# Editing a minibinder against a DUF3168 protein

The target is a DUF3168 domain-containing protein from Lactobacillales. Its binding site is a surface of strands and adjoining loops, with many acidic residues, a few arginines and some small or nonpolar side chains.

Target sequence: MADVLTSIYEAFKANQVIWLHCENRIKYYDYPETGSITQPYIVIDPLDAPMQSDFADQEWLTYTYLIQIDIQSKKRLHTSEIAYEVDKVMDGLGFRQYTGGADQFDSDTGIFRIAHTYRGTLYRQEIIKGEK

Starting minibinder, 67 residues: GMSPKEKRIKQKRQKLGLTQQNLRKLEARVKAEEESDDEEAKKFSKETLAQLQRVVKRMEEEDKKLQ

Structure prediction before any mutation:
């Protein structure tokens, strides 16, 4: 994988519970204004540019990412179930959640939202060119 | 019914609200960790807080430009 967002997307797609609820409604940055809001969806949102980290010989070895995963559905327990599985996937990718999560209900749309912020440090080789 | 532009603005404001809530919870965690002996965890949480604060400030400035 050459891109961290693609790696997250593919890991979500491979998770049976996330796929069952969201299918192809897993988007980067924003959910399209024309997209359905009656079915569950996820937004993978890099809140900041990747930061160079863990320097050796004046070269960086890793990138550090700040990523928010926004989960929305019309059923509170589905949103919670998806969030639980997202936590497991992100942990497996080397990310840590720093909050208990933002949790809101939008009465205008009837949508339950959970958003978690993750920070993770990944080796540069694994992202850009790195397999062996 | 909202127009596509109004839906985009609402989504951006909802994102800001969710991110602000995450910021407040991280602030509380950093404060609670002040008594911890785990210096690596404290440093990591403080660095994350500083980054999230900058992000939220930028989002708030962008929100002021919306109608």
């Amino acid at each position: 994988m050459a891109d961290v967002l693609t790696s997250i997307y593919e890991a979500f797609k491979a998770n049976q519970v996330i796929w069952l609820h969201c299918e192809n409604r897993i988007k980067y940055y924003d959910y399209p204004e024309t997209g359905s809001i009656t079915q569950p969806y996820i937004v993978i949102d890099p809140l900041d540019a990747p930061m160079q980290s863990d320097f050796a010989d004046q070269e960086w070895l890793t990138y550090t990412y700040l990523i928010q995963i926004d989960i929305q559905s019309k059923k509170r327990l589905h949103t919670s179930e998806i969030a639980y599985e997202v936590d497991k996937v992100m942990d497996g990718l080397g990310f840590r959640q720093y909050t208990g999560g933002a949790d809101q209900f939008d009465s205008d749309t009837g949508i339950f939202r959970i958003a978690h912020t993750y920070r993770g440090t990944l080796y540069r080789q694994e992202i850009i060119k790195g397999e062996k | 019914g909202m127009s596509p532009k109004e839906k985009r603005i609402k989504q951006k404001r909802q994102k800001l609200g969710l991110t602000q809530q995450n910021l407040r919870k991280l602030e509380a965690r950093v404060k609670a960790e002040e008594e911890s002996d785990d210096e690596e965890a404290k440093k990591f949480s403080k660095e994350t807080l500083a980054q999230l604060q900058r992000v939220v400030k930028r989002m708030e400035e962008e929100d002021k430009k919306l109608q």

The binder lays two helices across this site. Helix 1 runs from the target's acidic D30, E33 and D106, past A102, to Y98. Helix 2 covers target Y98, R119, L66, L47 and D48.

All structures and binding outcomes here come from computation, not from measurement. Each design is built from the best one so far, called the parent, and compared with it. Edits always refer to binder residues.

## K15M, N22T and Q51A

Together, K15M, N22T and Q51A are predicted to weaken binding. In the parent, binder K15 forms salt bridges with target D30 and D45, binder N22 hydrogen-bonds to target Q68, T99 and T117, and binder Q51 to target D48. Methionine has no charge, threonine has less reach, and alanine has no polar group. Any of these losses could matter, but the new binder cannot be placed reliably, so its contacts are unknown.

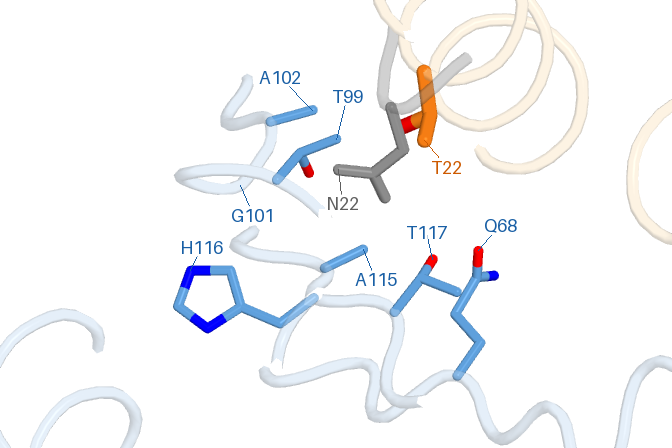
Binder edit N22T near target Q68, T99 and T117, with the old side chain gray, the new one orange and target residues blue. Dashes in these pictures mark polar contacts in a single prediction; the description keeps to bonds found in a majority of the models.

## N22V, S45N and L52F

The combination of N22V, S45N and L52F is predicted to be deleterious. Valine cannot make the side-chain hydrogen bonds of binder N22. On helix 2, S45 only grazes target Y98, as L52 does target L47 and L66, and both are replaced by larger residues. Lost polar bonding is a plausible cause, though the modelled complex is too uncertain to confirm it.

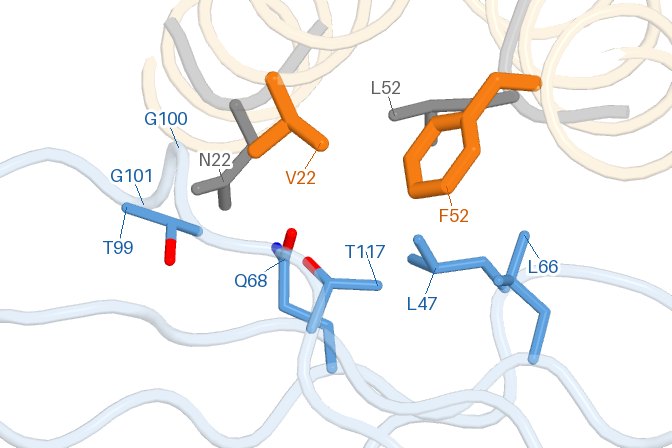
Binder edits N22V and L52F with target L47, L66, Q68, T99 and T117.

## E35D

E35D is predicted to be neutral. This binder loop position keeps its charge and has no lasting contact with the target in either form. Elsewhere, binder L52 gains packing against target Y98 without evident benefit, and the parent is retained.

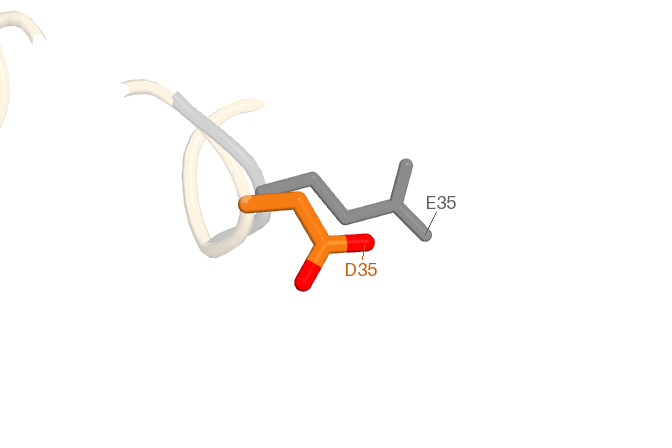
Binder edit E35D, with no target residue near enough to draw.

## Q67N

Q67N leaves predicted binding about the same. It shortens the amide side chain of the binder's last residue, which engages the target neither before nor after. The starting design remains the parent.

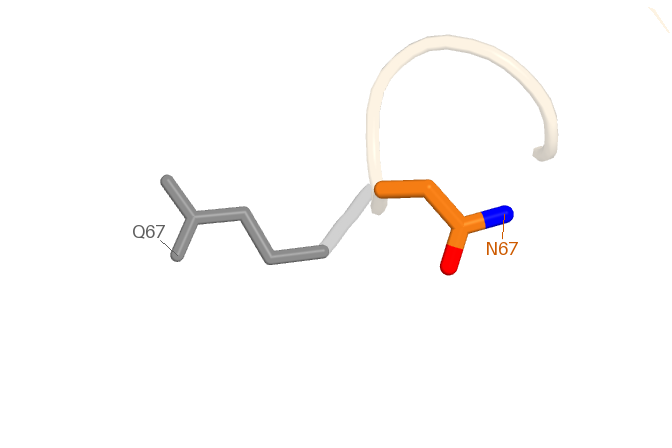
Binder edit Q67N, with the old binder superimposed on the new pose and no target residue in range.

## K15A, L18V and T48W

With K15A, L18V and T48W, binding is predicted to weaken. Alanine gives up the charge of binder K15. Valine shortens binder L18, which nestles among target A102, Q104, R113 and A115. Tryptophan puts a large ring where binder T48 fits against target Y98 and R119. No dependable arrangement of the complex emerges, so lost charge, poorer packing and crowding all remain possible explanations.

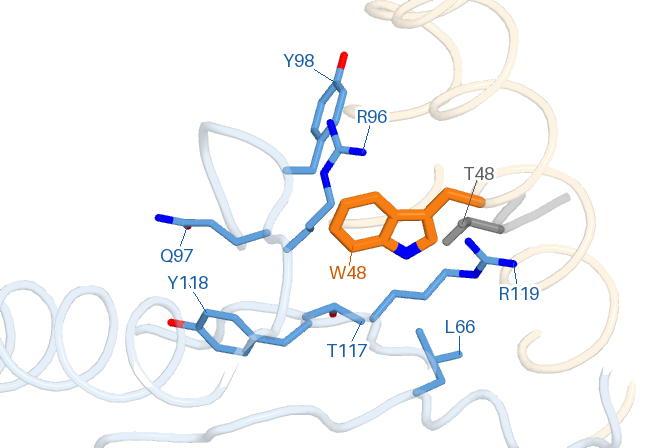
Binder edit T48W among target L66, Y98, T117 and R119.

## R29K, F44E and A50V

Together, R29K, F44E and A50V are predicted to strengthen binding. On helix 2, F44 rests against target Y98 and R119. Its glutamate replacement still packs against Y98, hydrogen-bonds to it and forms a salt bridge with target R96, so an acid appears to suit this basic patch.

Binder K29 loses the arginine's hydrogen bond to the target Y98 backbone, binder Q51 loses its bond to target D48, and position 50 stays off the interface. F44E offers the clearest chemical explanation, but it is not tested alone. All three edits enter the new parent.

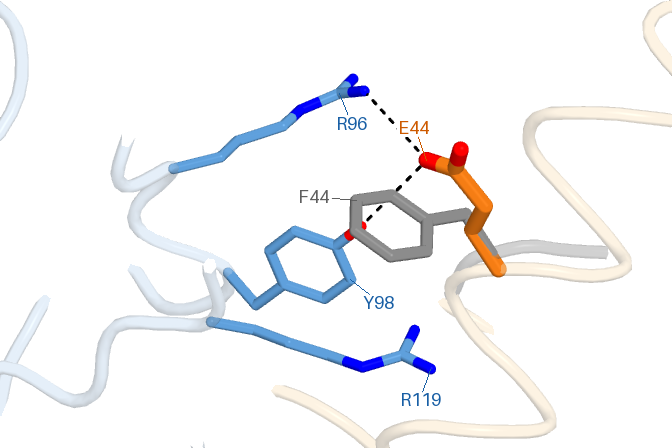
Binder edit F44E beside target R96, Y98 and R119.

## T19K and Q21V

Pairing T19K with Q21V on helix 1 is predicted to be deleterious. Position 19 trades a hydrogen bond to target Q68 for a salt bridge with D45 and packing against L47. Valine at 21 still touches target A102 but cannot bond to the D103 backbone. Nearby, binder N22 loses part of its hold on target T99 and A102, suggesting that the new salt bridge does not repay the disturbed hydrogen bonds.

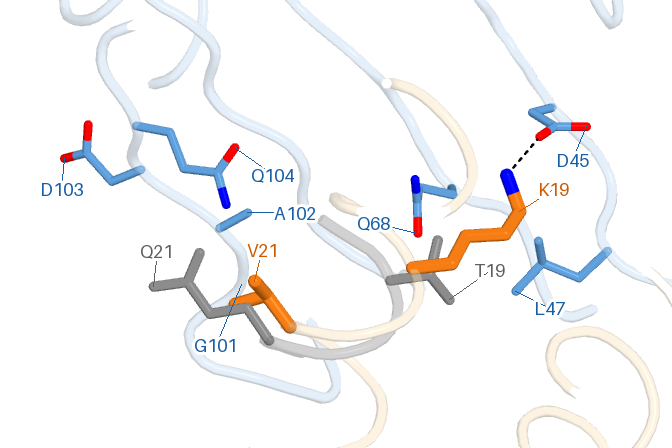
Binder edits T19K and Q21V with target D45, L47, Q68, A102 and D103.

## K12A, K15N and E47Q

The design carrying K12A, K15N and E47Q is predicted to bind more weakly. Binder position 12 has no stable target partner. Binder N15 hydrogen-bonds to target R113 in place of the lysine's salt bridges to D30 and D45. Binder Q47 touches target M51 but reduces the salt bridge with target R119 to a hydrogen bond. The binder shifts and its L18 loses some packing, so the original charge pairs may help hold it in register.

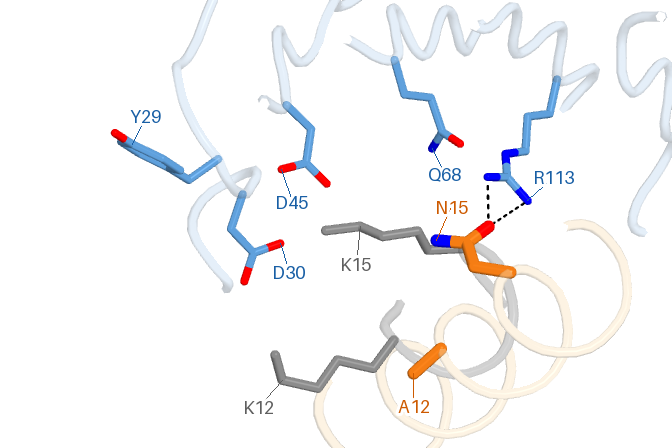
Binder edits K15N and K12A with target Y29, D30, D45 and R113.

## Q51M and R58Y

Q51M and R58Y, both on helix 2, are predicted to be neutral as a pair. The new methionine packs against target M51 and L66, where glutamine made only glancing contact. The tyrosine forfeits the arginine's salt bridge with target D48 and its hydrogen bond to the L47 backbone. Gain and loss may cancel, and neither edit is kept.

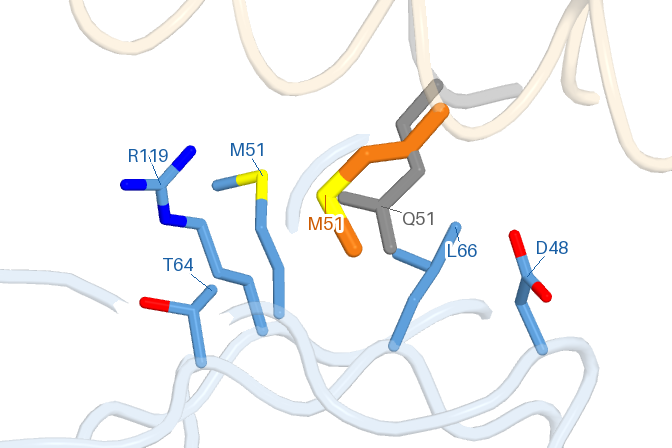
Binder edit Q51M near target D48, M51, L66 and R119.

## K10M, E44A and E47R

Combining K10M, E44A and E47R is predicted to weaken binding. Each edit removes charge pairing: binder K10 with target D106 and D108, binder E44 with target R96, and binder E47 with target R119. The new methionine and arginine lie against target T109 and M51, respectively, which apparently does not compensate.

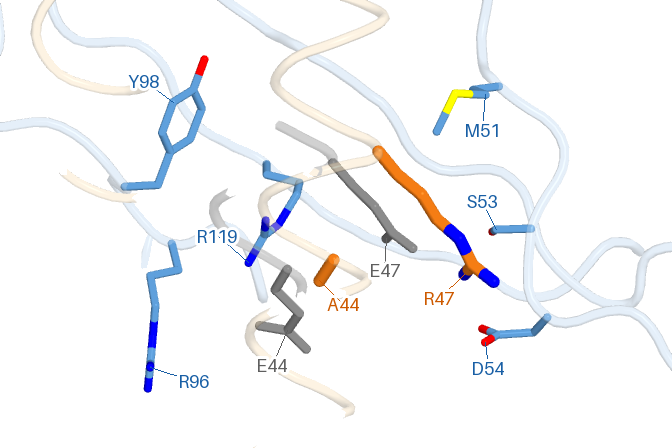
Binder edits E44A and E47R with target M51, R96, Y98 and R119.

## K15E, T48S and V55T

K15E, T48S and V55T together are predicted to be strongly deleterious. Glutamate puts a negative charge where the parent's lysine meets target D30 and D45, making repulsion likely. Serine trims the side chain facing target Y98 and R119, while threonine adds polarity where binder V55 meets target L47 and D48. The binder's placement is unreliable, so these explanations rest on the parent's contacts.

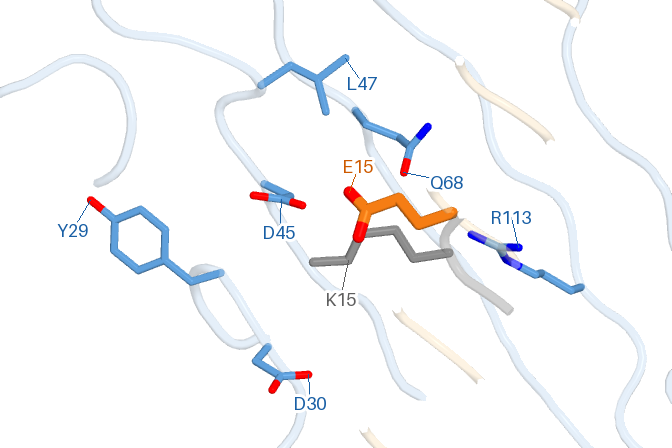
Binder edit K15E near target Y29, D30 and D45.

## Q21Y

On its own, Q21Y is predicted to weaken binding. The ring lies against target G101 and A102, but the glutamine's hydrogen bond to the D103 backbone disappears. Binder N22 also lets go of target T99, and binder K10 of target D108. As with valine here, packing seems a poor substitute for the amide's bond.

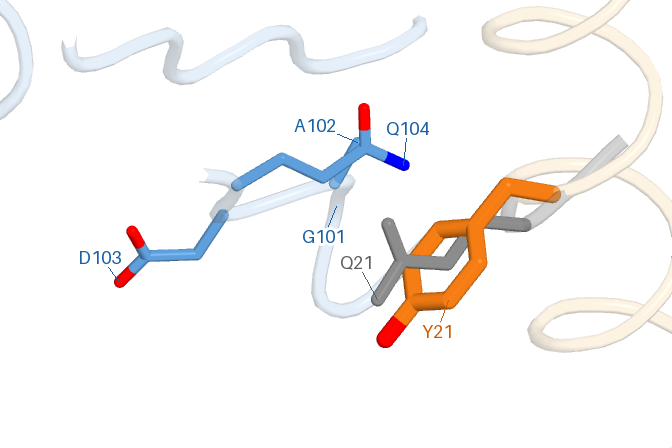
Binder edit Q21Y beside target G101, A102, D103 and Q104.

## P4N

P4N is predicted to make little difference to binding. Near the start of helix 1, asparagine packs against target E33, which proline only brushes. This peripheral contact seems to add little, and the edit is not kept.

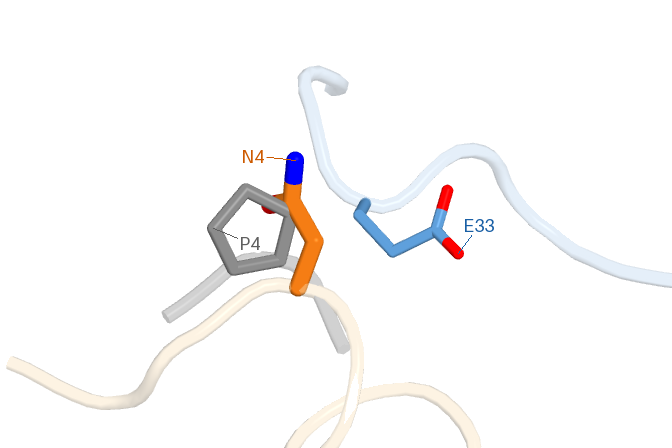
Binder edit P4N next to target E33.

## K25E

The charge reversal K25E is predicted to be neutral. Lysine lies along target G100 and G101 and hydrogen-bonds to the G101 backbone. Glutamate packs against target T99 and bonds to the backbone of both glycines. Neither forms a salt bridge, which may explain the tolerance, although binder N22 and E44 lose some contacts. The parent keeps its lysine.

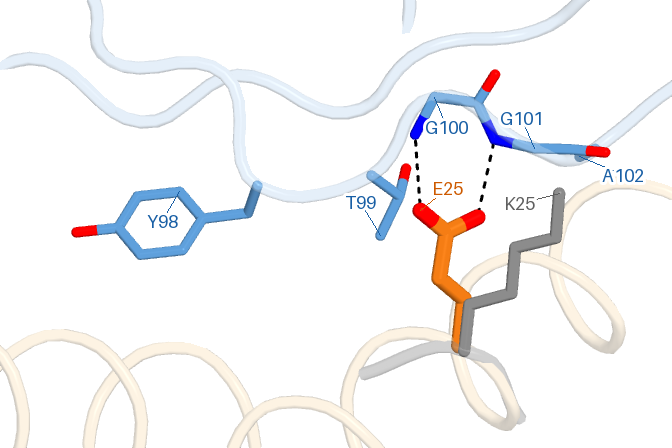
Binder edit K25E along target T99, G100 and G101.

## K29R

Restoring the starting residue with K29R is predicted to be beneficial. Lysine scarcely reaches target Y98, whereas arginine packs against it and hydrogen-bonds to its backbone, probably helped by its longer reach and flat guanidinium group. The gain comes despite a lost salt bridge between binder R54 and target D48, and suggests that R29K was a cost within the earlier triple edit. This design becomes the parent.

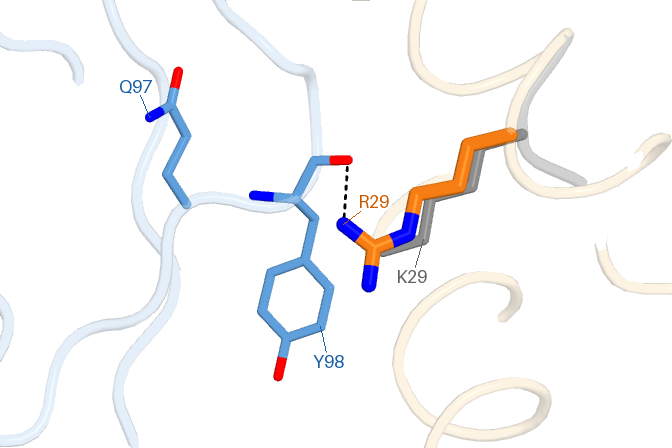
Binder edit K29R beside target Q97 and Y98.

## K15R, G17Y and L52N

The set K15R, G17Y and L52N is predicted to weaken binding. Binder R15 keeps the salt bridge with target D45 but loses the links to D30 and the Y29 backbone, so positive charge alone may not suffice. Binder Y17 packs against target Q104 while binder L18 loses that contact. Binder N52 brings a polar amide against nonpolar target L66. Their separate effects cannot be resolved.

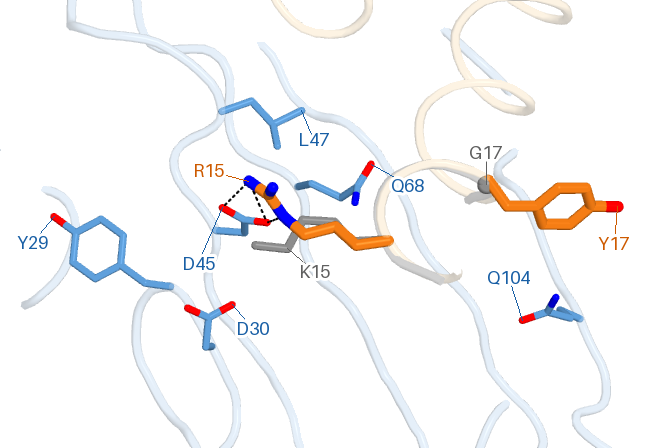
Binder edits K15R and G17Y with target Y29, D30, D45 and Q104.

## Q11E and Q67N

Q11E with Q67N is predicted to strengthen binding. On helix 1, position 11 exchanges a hydrogen bond to the target Y31 backbone for a salt bridge with target R113, though it also sits near the like charge of target D70. Binder R54 regains its salt bridge with target D48. Since Q67N makes no lasting contact and was neutral on an earlier parent, Q11E is the likelier contributor. Both edits are kept.

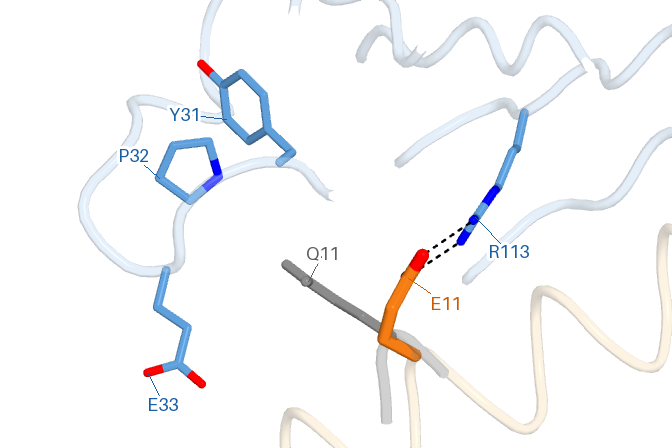
Binder edit Q11E with target Y31, P32, E33 and R113.

## The final design: Q11E, F44E, A50V and Q67N

This last design is the best overall. It is predicted to bind far better than the start, and its interface is modelled with confidence. In this complex, binder E44 pairs with target R119 rather than R96.

Final sequence: GMSPKEKRIKEKRQKLGLTQQNLRKLEARVKAEEESDDEEAKKESKETLVQLQRVVKRMEEEDKKLN

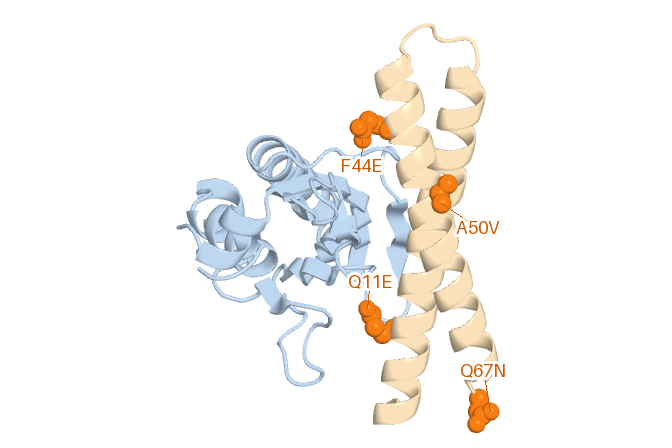
The final complex, with the target pale blue, the binder pale orange and side chains that differ from the start as orange spheres.

## What this target wants from a binder

On helix 1, the predictions favor matched charges: lysine at 15 for target D30 and D45, lysine at 10 for target D106 and D108, and probably glutamate at 11 for target R113. Further along, they favor leucine at 18 for packing around target A102 and A115, amides at 21 and 22 for hydrogen bonding, and arginine over lysine at 29 for target Y98. Single edits support the choices at 21 and 29, while the rest are inferred from combinations.

On helix 2, the favored pattern is glutamate at 44 and 47 near target R119, a compact threonine at 48 against target Y98, valine at 55 against target L47, and arginines at 54 and 58 near target D48. Packing at binder position 51 may be able to offset losing the arginine at 58.

Binder positions 4, 25, 35 and 67 tolerate the edits tried. The predictions disfavor designs that replace binder K15, most sharply the one placing an acid there, as well as those that remove the amides at 21 or 22 or strip the acids from helix 2 where it faces the target's arginines.